An arginine on a strand of the target, a putative quinol monooxygenase from an unclassified Mucilaginibacter, offers a binder both a long charged side chain and a backbone open to hydrogen bonding. Around it lie leucines, a methionine and several glutamates.

Target sequence: MEPLVLLIKFTANAGNKKEFKRLLMELFEAISKEPTFVNAILHEGVQQPDEILVYETWNETLENFLKVQMVKPYRALYEKALTALNVTRELSVYTPFASWVAEVPNRKLL

The binder is a nanobody of 113 residues, which starts as: QVQLQESGGGLVQPGGSLRLSCAASGTNLATNFIGWYRQAPGKERELVASIFGSVIEVYAESVEGRFTISRDNVKNTLYLQMNSLKPEDTAMYYCRDFNSNSWGQGTQVTVSS

Co-folded model of the target and the binder:
Amino acid sequence: MEPLVLLIKFTANAGNKKEFKRLLMELFEAISKEPTFVNAILHEGVQQPDEILVYETWNETLENFLKVQMVKPYRALYEKALTALNVTRELSVYTPFASWVAEVPNRKLL
Amino acid sequence: QVQLQESGGGLVQPGGSLRLSCAASGTNLATNFIGWYRQAPGKERELVASIFGSVIEVYAESVEGRFTISRDNVKNTLYLQMNSLKPEDTAMYYCRDFNSNSWGQGTQVTVSS
């Protein structure tokens, strides 16, 4: 199965960003246990301080992701937080065609 | 402020057709991830059909070949054409804008013999 890549760009003002990051990390703790989950990297914007970018990869079709993963009950707190903290998001979908991984594992801690 | 308003539901016989509409304001359906979901009594809400970007359409297997999602970017309106309706299609149908996490109030579709 070809991997599915999602890029989700969140916009959260400085007053709500810390709480949203905490909730987002809790969401990904649950997500990381899904059998089709591959990895995710969560980023803060350097030039756009109100932005958080999620890069996530799944062994799953877009159709099944939409039908199964996006409706999981454990997403409820995260979904409520989007409204409560006035966080908006943009989704972009990709199919990878090449990848490189360095042989030095500790680089990912950066 | 995002607002989504569904219409076009109703009572129809098996094999019949309905066309649902979702009029949107405060969001741009042409560029957003949007779709139709449904919830039958006692069941969880499920994806029916979605459209992403300009050309990506995704359908639940149970409706593939029978339902068609489309949109009118001038009217900022999403449509669901439902053909060959079956009793198992009976549900409340909702329009969703993923980008703002907004839902409409729903429109009831009832297919009864």

All structures and binding outcomes here come from computation, and none has been measured. Numbering is sequential along each chain, with no antibody scheme. Each trial mutates the baseline, meaning the best binder design so far.

Does Phe98Val make this a better or a worse binder? Neither; predicted binding stays comparable, and the baseline stands. In CDR3, Phe98 rests against target Met70, Arg89 and Leu91. Valine loses that packing but keeps the backbone hydrogen bond to Arg89, suggesting that the phenyl ring adds little.

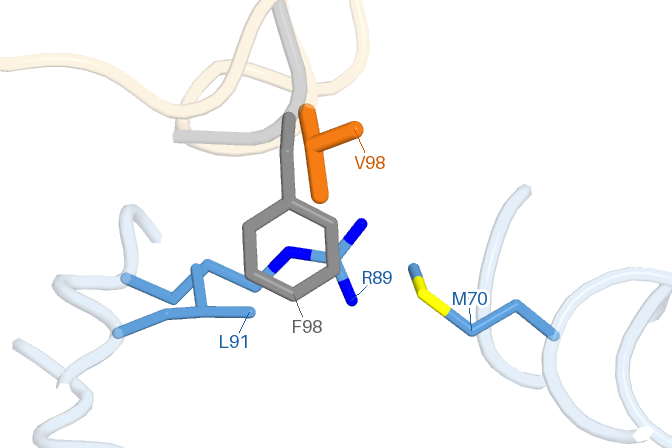
Phe98Val, with the old side chain gray, the new one orange, and target Met70, Arg89 and Leu91 blue. In every panel, a dashed line is a polar contact in that particular model; the discussion ignores those that don't recur across predictions.

Do Phe52Ser and Ile56Trp together reduce binding? Yes, they are predicted to reduce it. In CDR2, Phe52 lies against target Leu91, Ser92 and Val93, while Ile56 grazes Leu62. The variant cannot be placed reliably, so lost aromatic packing and added bulk are both possible causes.

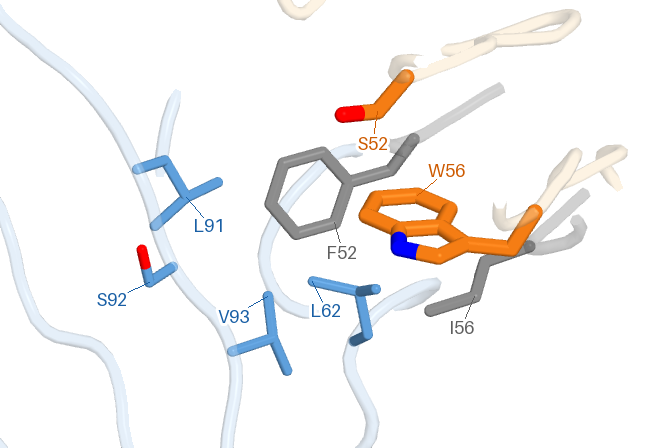
Phe52Ser and Ile56Trp with target Leu62, Leu91, Ser92 and Val93.

Could Phe52Tyr boost affinity? No, predicted binding stays level. Tyrosine trades the packing of Phe52 for a hydrogen bond to the backbone of target Leu91, apparently an even exchange. Phenylalanine stays.

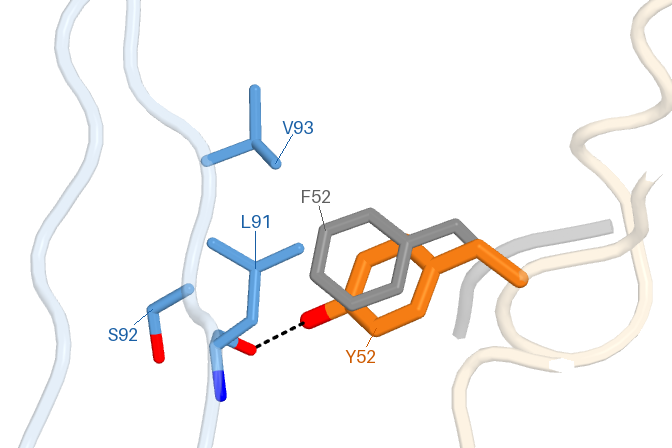
Phe52Tyr with target Leu91, Ser92 and Val93.

Does Phe98Trp tend to improve or spoil binding? It improves modelled binding and joins the baseline. Tryptophan keeps the contacts of Phe98 and also reaches target Ile8, while binder Asn101 gains packing against target Glu79. The larger indole probably fills hydrophobic space that neither phenylalanine nor valine reaches.

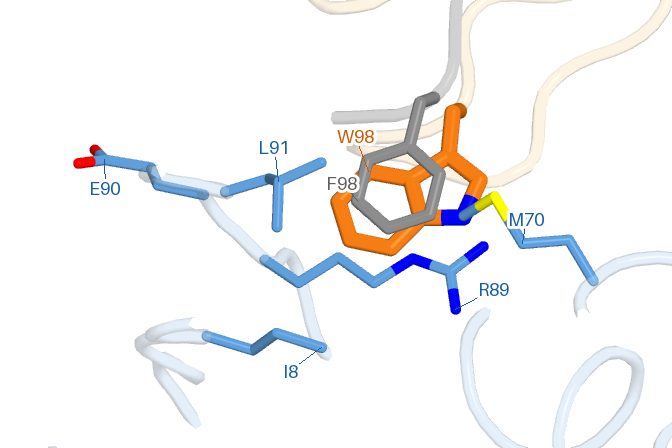
Phe98Trp with target Ile8, Met70, Arg89 and Leu91.

Is the variant with Val58His and Asn99Asp worse than the baseline? Yes, it is predicted to bind worse. In CDR2, Val58 touches target Glu63, Leu66 and Lys67, of which histidine keeps only Glu63. In CDR3, Asp99 retains the backbone pairing with target Arg89 and packs against it, but loses asparagine's additional hydrogen bond to that backbone. Either loss could matter.

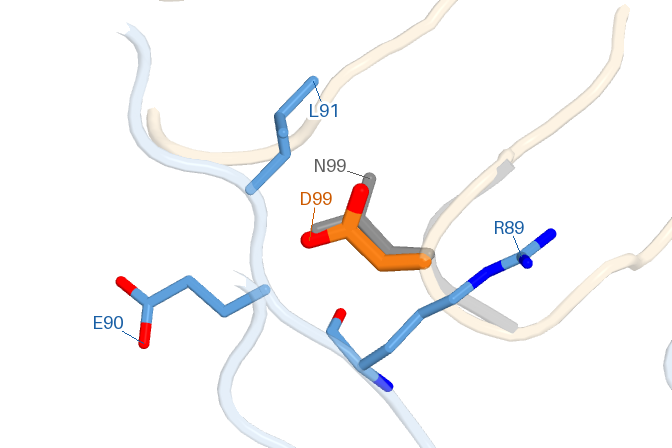
Asn99Asp with target Arg89, Glu90 and Leu91.

Does Ser100Thr give a better or a worse binder? Neither; computed binding is comparable, and serine stays. Both residues at this CDR3 position only brush target Thr83 and Thr88, so the added methyl group seems to have little to engage.

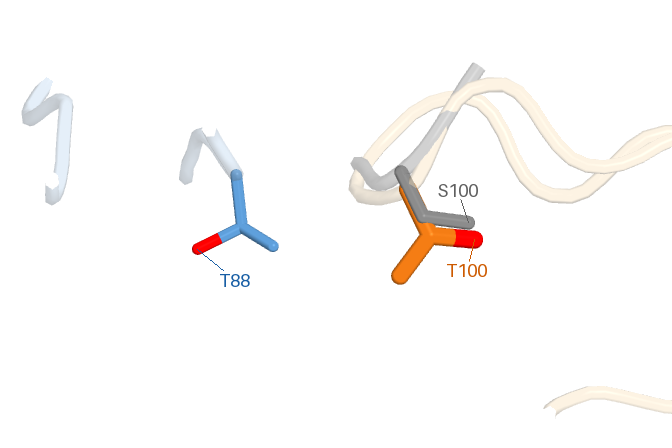
Ser100Thr with target Thr88.

Do Ala30Ser and Asn101Ser reduce binding? No, predicted binding increases, and both enter the baseline. Position 30, in CDR1, has no stable target contact before or after. In CDR3, Ser101 exchanges asparagine's contacts with target Glu79 for packing against Leu82 and a backbone hydrogen bond to Thr83. The smaller residue may suit this helix, but neither mutation is tested alone.

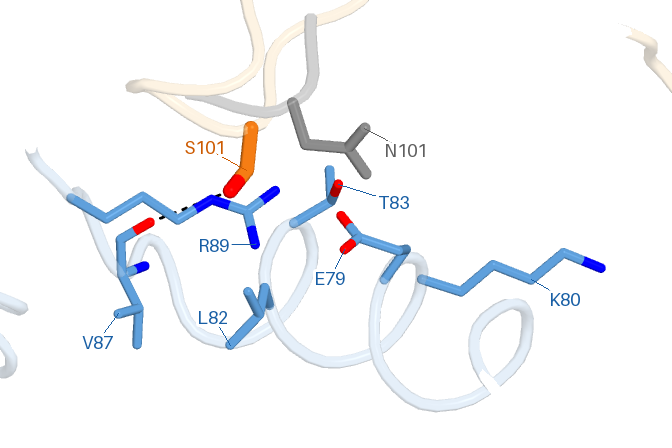
Asn101Ser with target Glu79, Leu82, Thr83 and Arg89.

Could Asn99Tyr boost affinity? No, it is expected to reduce it sharply. Asn99 hydrogen-bonds to the backbone of target Arg89, whereas the tyrosine variant has no dependable placement. A bulky ring may not fit so close to the strand.

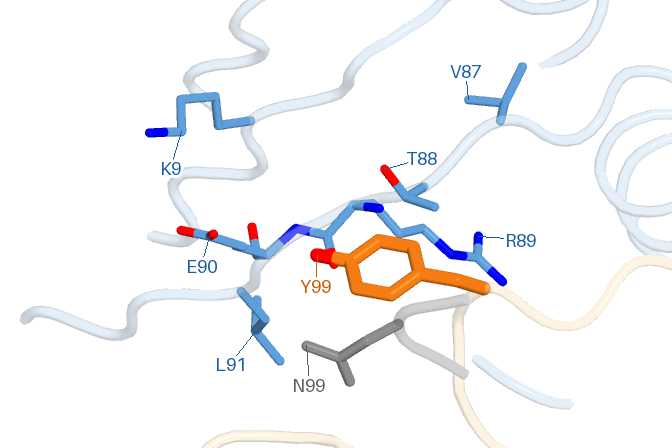
Asn99Tyr, laid onto the earlier design's pose, with target Thr88, Arg89 and Glu90.

Do Phe52Trp and Asn99Ser improve or spoil binding? They spoil predicted binding badly. Trp52 keeps the contacts with target Leu91 and Val93 and adds Leu62, while Ser99 preserves the hydrogen bonds to target Arg89. The contacts do not explain the drop.

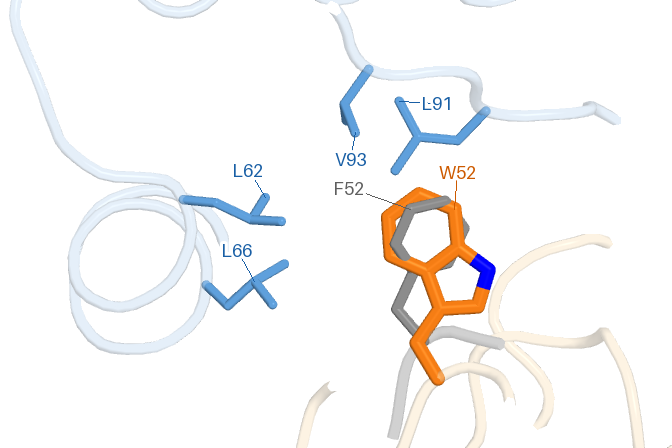
Phe52Trp with target Leu62, Leu66, Leu91 and Val93.

Is the Ser101Glu variant worse than the baseline? Yes, its modelled binding is far worse. Ser101 sits against target Leu82 and Thr83, but with glutamate no trustworthy arrangement emerges. Extra length and a negative charge near target Glu79 are plausible causes.

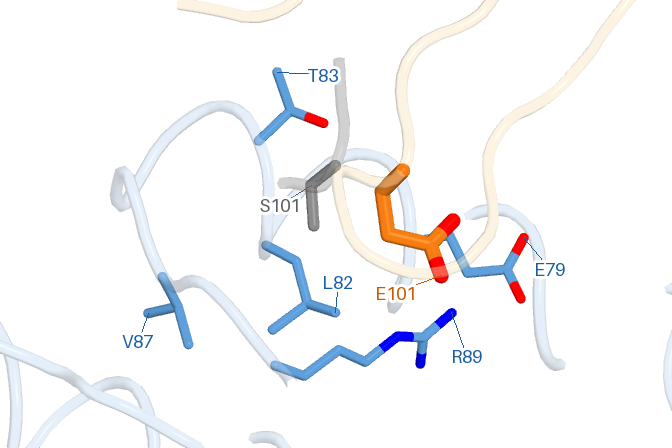
Ser101Glu with target Glu79, Leu82, Thr83 and Arg89.

Does Ile56Met make the binder better or worse? Neither; the prediction is comparable, and isoleucine stays. In this baseline Ile56 leans on target Leu62 and Glu63, and methionine, also hydrophobic and similar in size, does the same.

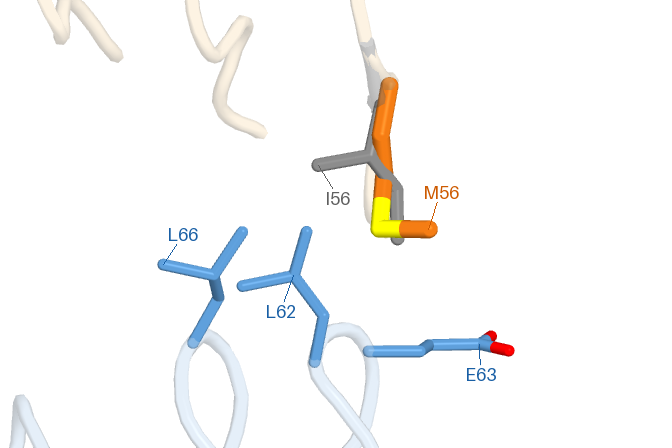
Ile56Met with target Leu62, Glu63 and Leu66.

Do Phe33Trp and Ser101Phe reduce binding? Yes, computed binding falls. In CDR1, Trp33 meets target Leu66 and Met70 as phenylalanine does. Phe101 spreads over target Glu79, Leu82, Thr83, Val87, Thr88 and Arg89 but loses the backbone hydrogen bond to Thr83. Wider contact need not mean a better fit, though either mutation could be responsible.

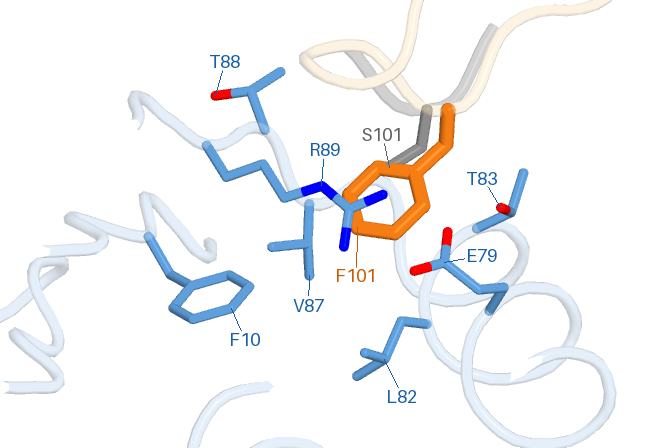
Ser101Phe with target Glu79, Leu82, Thr83, Val87, Thr88 and Arg89.

Could Phe52Ile with Asn99Asp boost affinity? No, predicted binding drops steeply, and the variant's position on the target is uncertain. Isoleucine may fit target Leu91 and Val93 less well than a flat ring, and aspartate's side chain cannot donate a hydrogen bond to the target Arg89 backbone. Their effects cannot be separated here.

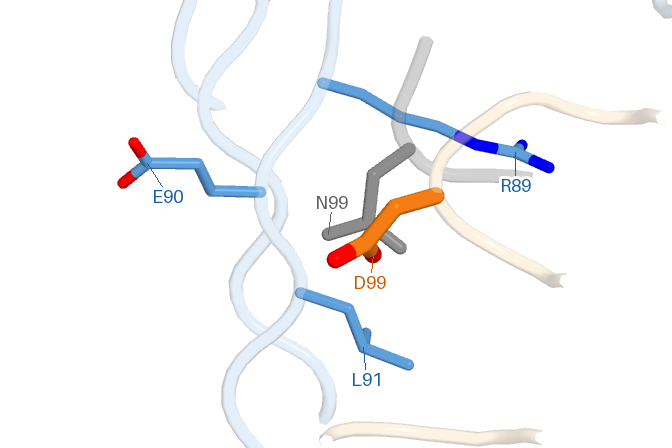
Asn99Asp with target Arg89, Glu90 and Leu91.

Does Ser101Gln tend to improve or spoil binding? It is predicted to spoil it. Glutamine still touches target Leu82, and adds packing against Arg89 and a hydrogen bond to the Val87 backbone, but the bond to Thr83 disappears. Since glutamine is neutral, size seems to matter here even without charge.

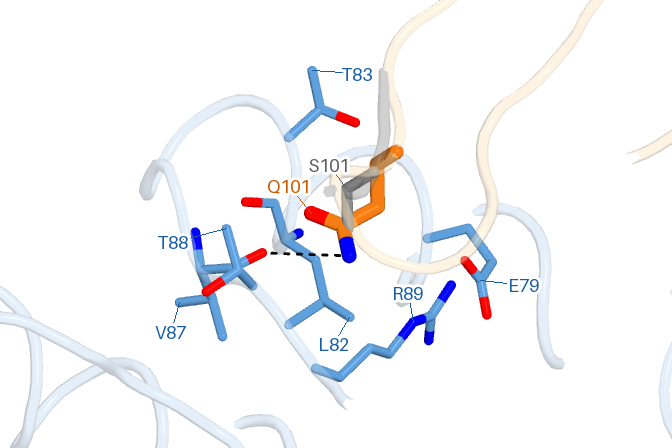
Ser101Gln with target Leu82, Thr83, Val87 and Arg89.

Is the Phe33Leu variant worse than the baseline? No, it is predicted to bind better, and it becomes the baseline. Both side chains contact target Leu66 and Met70, so the contacts alone do not explain the gain. The smaller, more flexible leucine may settle more easily against this helix.

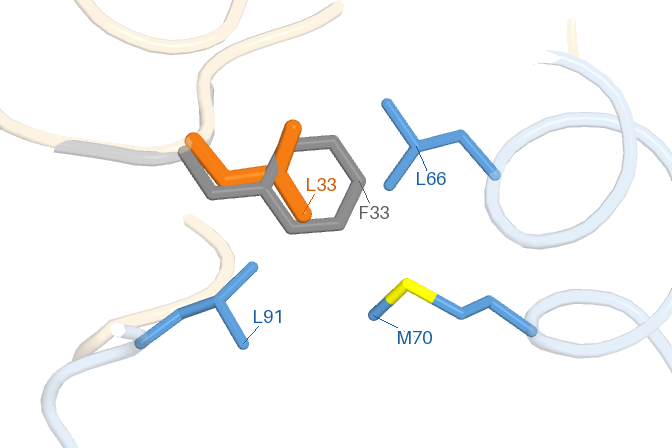
Phe33Leu with target Leu66, Met70 and Leu91.

Does Ile34Leu yield a better or a worse binder? Neither; modelled binding stays comparable, and isoleucine remains. Neither residue at this CDR1 position keeps contact with the target, which probably explains why the conservative swap matters little.

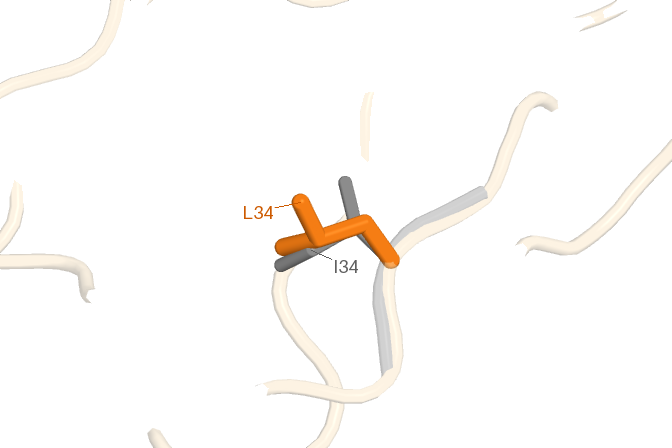
Ile34Leu, with no target residue near enough to draw.

Do Ile56Leu and Trp98Phe reduce binding? Yes, predicted binding falls greatly. Leu56 keeps target Leu62 but loses Glu63, and Phe98 no longer reaches target Ile8. Binder Leu47 also leaves target Val71, although binder Asn99 gains packing against target Arg89 and binder Ser101 bonds to the target Glu79 backbone. The result fits tryptophan's earlier benefit, but Leu56 may share the cost.

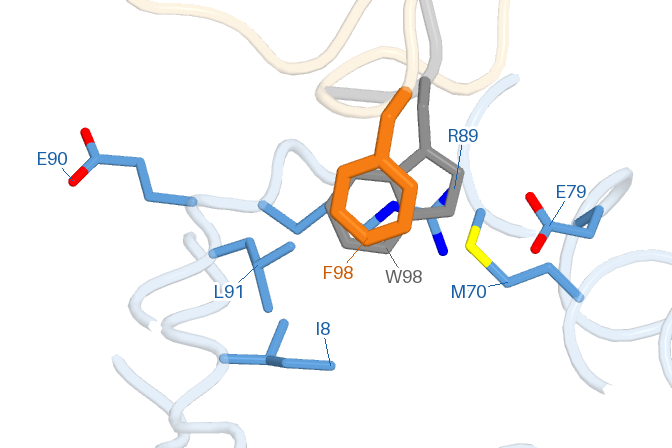
Trp98Phe with target Ile8, Met70, Arg89 and Leu91.

Could Glu57Lys with Asn99Ser boost affinity? No, binding is expected to be much weaker. Position 57, in CDR2, has no lasting target contact in either form, and Ser99 keeps the bonds to target Arg89. Elsewhere, binder Ile56 loses target Glu63 and binder Tyr59 loses its backbone bond to target Lys67, while binder Ser101 gains hydrogen bonds to target Glu79. CDR2 may shift, though which mutation matters is unresolved.

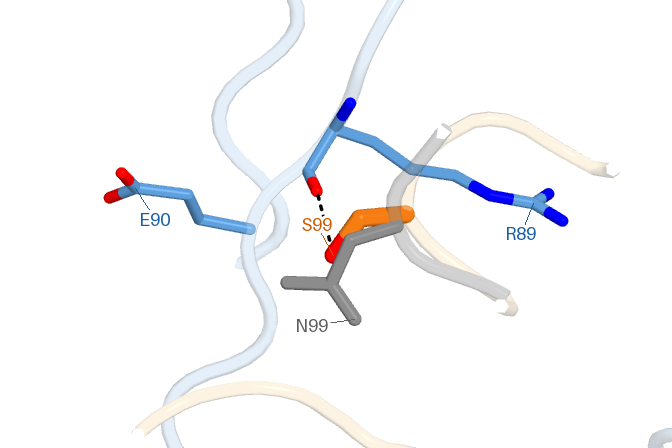
Asn99Ser with target Arg89 and Glu90.

Do Trp98Lys and Ser101His improve or spoil binding? They severely spoil computed binding, leaving no reliable model of the complex. Lysine replaces the indole with a positive charge near target Arg89 and its hydrophobic neighbours, while histidine adds bulk where serine meets target Thr83. Either could disrupt the fit.

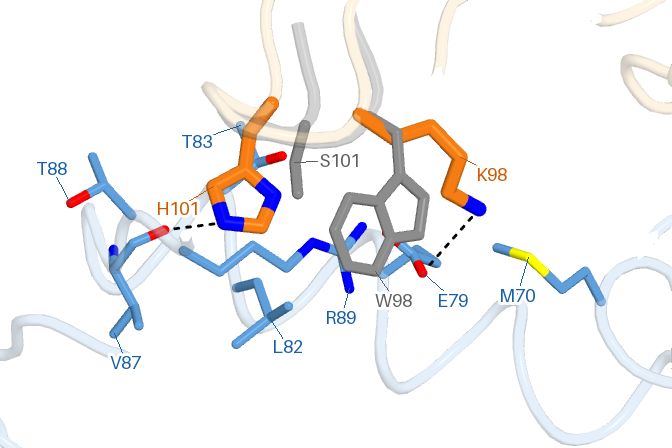
Trp98Lys and Ser101His with target Met70, Glu79, Leu82, Thr83 and Arg89.

The best design carries Ala30Ser, Phe33Leu, Phe98Trp and Asn101Ser. It is predicted to bind far better than the starting design, through a confidently modelled interface.

Final sequence: QVQLQESGGGLVQPGGSLRLSCAASGTNLSTNLIGWYRQAPGKERELVASIFGSVIEVYAESVEGRFTISRDNVKNTLYLQMNSLKPEDTAMYYCRDWNSSSWGQGTQVTVSS

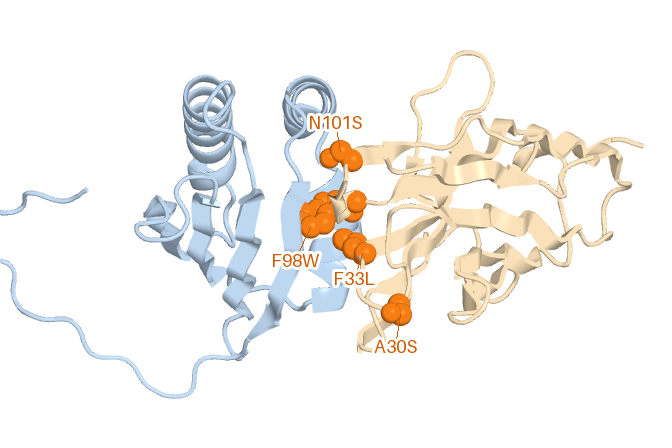
The final complex, with the target pale blue, the binder pale orange and the side chains that differ from the start as orange spheres.

The predictions favor a binder whose CDR3 hydrogen-bonds to target Arg89, with hydrophobic packing alongside. In that loop they prefer tryptophan at 98, reaching target Ile8 as well as Met70 and Leu91, and a small serine at 101 beside target Thr83. They also favor keeping Asn99, since every variant that replaces it fares worse, although only tyrosine is tested alone. Binder Arg96 forms a salt bridge with target Glu79 but is never varied.

Elsewhere on the binder, the predictions favor leucine at 33 against target Leu66 and Met70, and phenylalanine or tyrosine at 52 beside target Leu91. Isoleucine or methionine at 56 and valine at 58 cover the target helix from Leu62 to Lys67, supported by binder Tyr59 and framework Leu47. The changes to avoid are long or acidic side chains at 101 and tyrosine at 99. Lysine at 98, histidine at 58 and tryptophan at 33, 52 or 56 also look unfavorable, though that evidence comes only from paired mutations.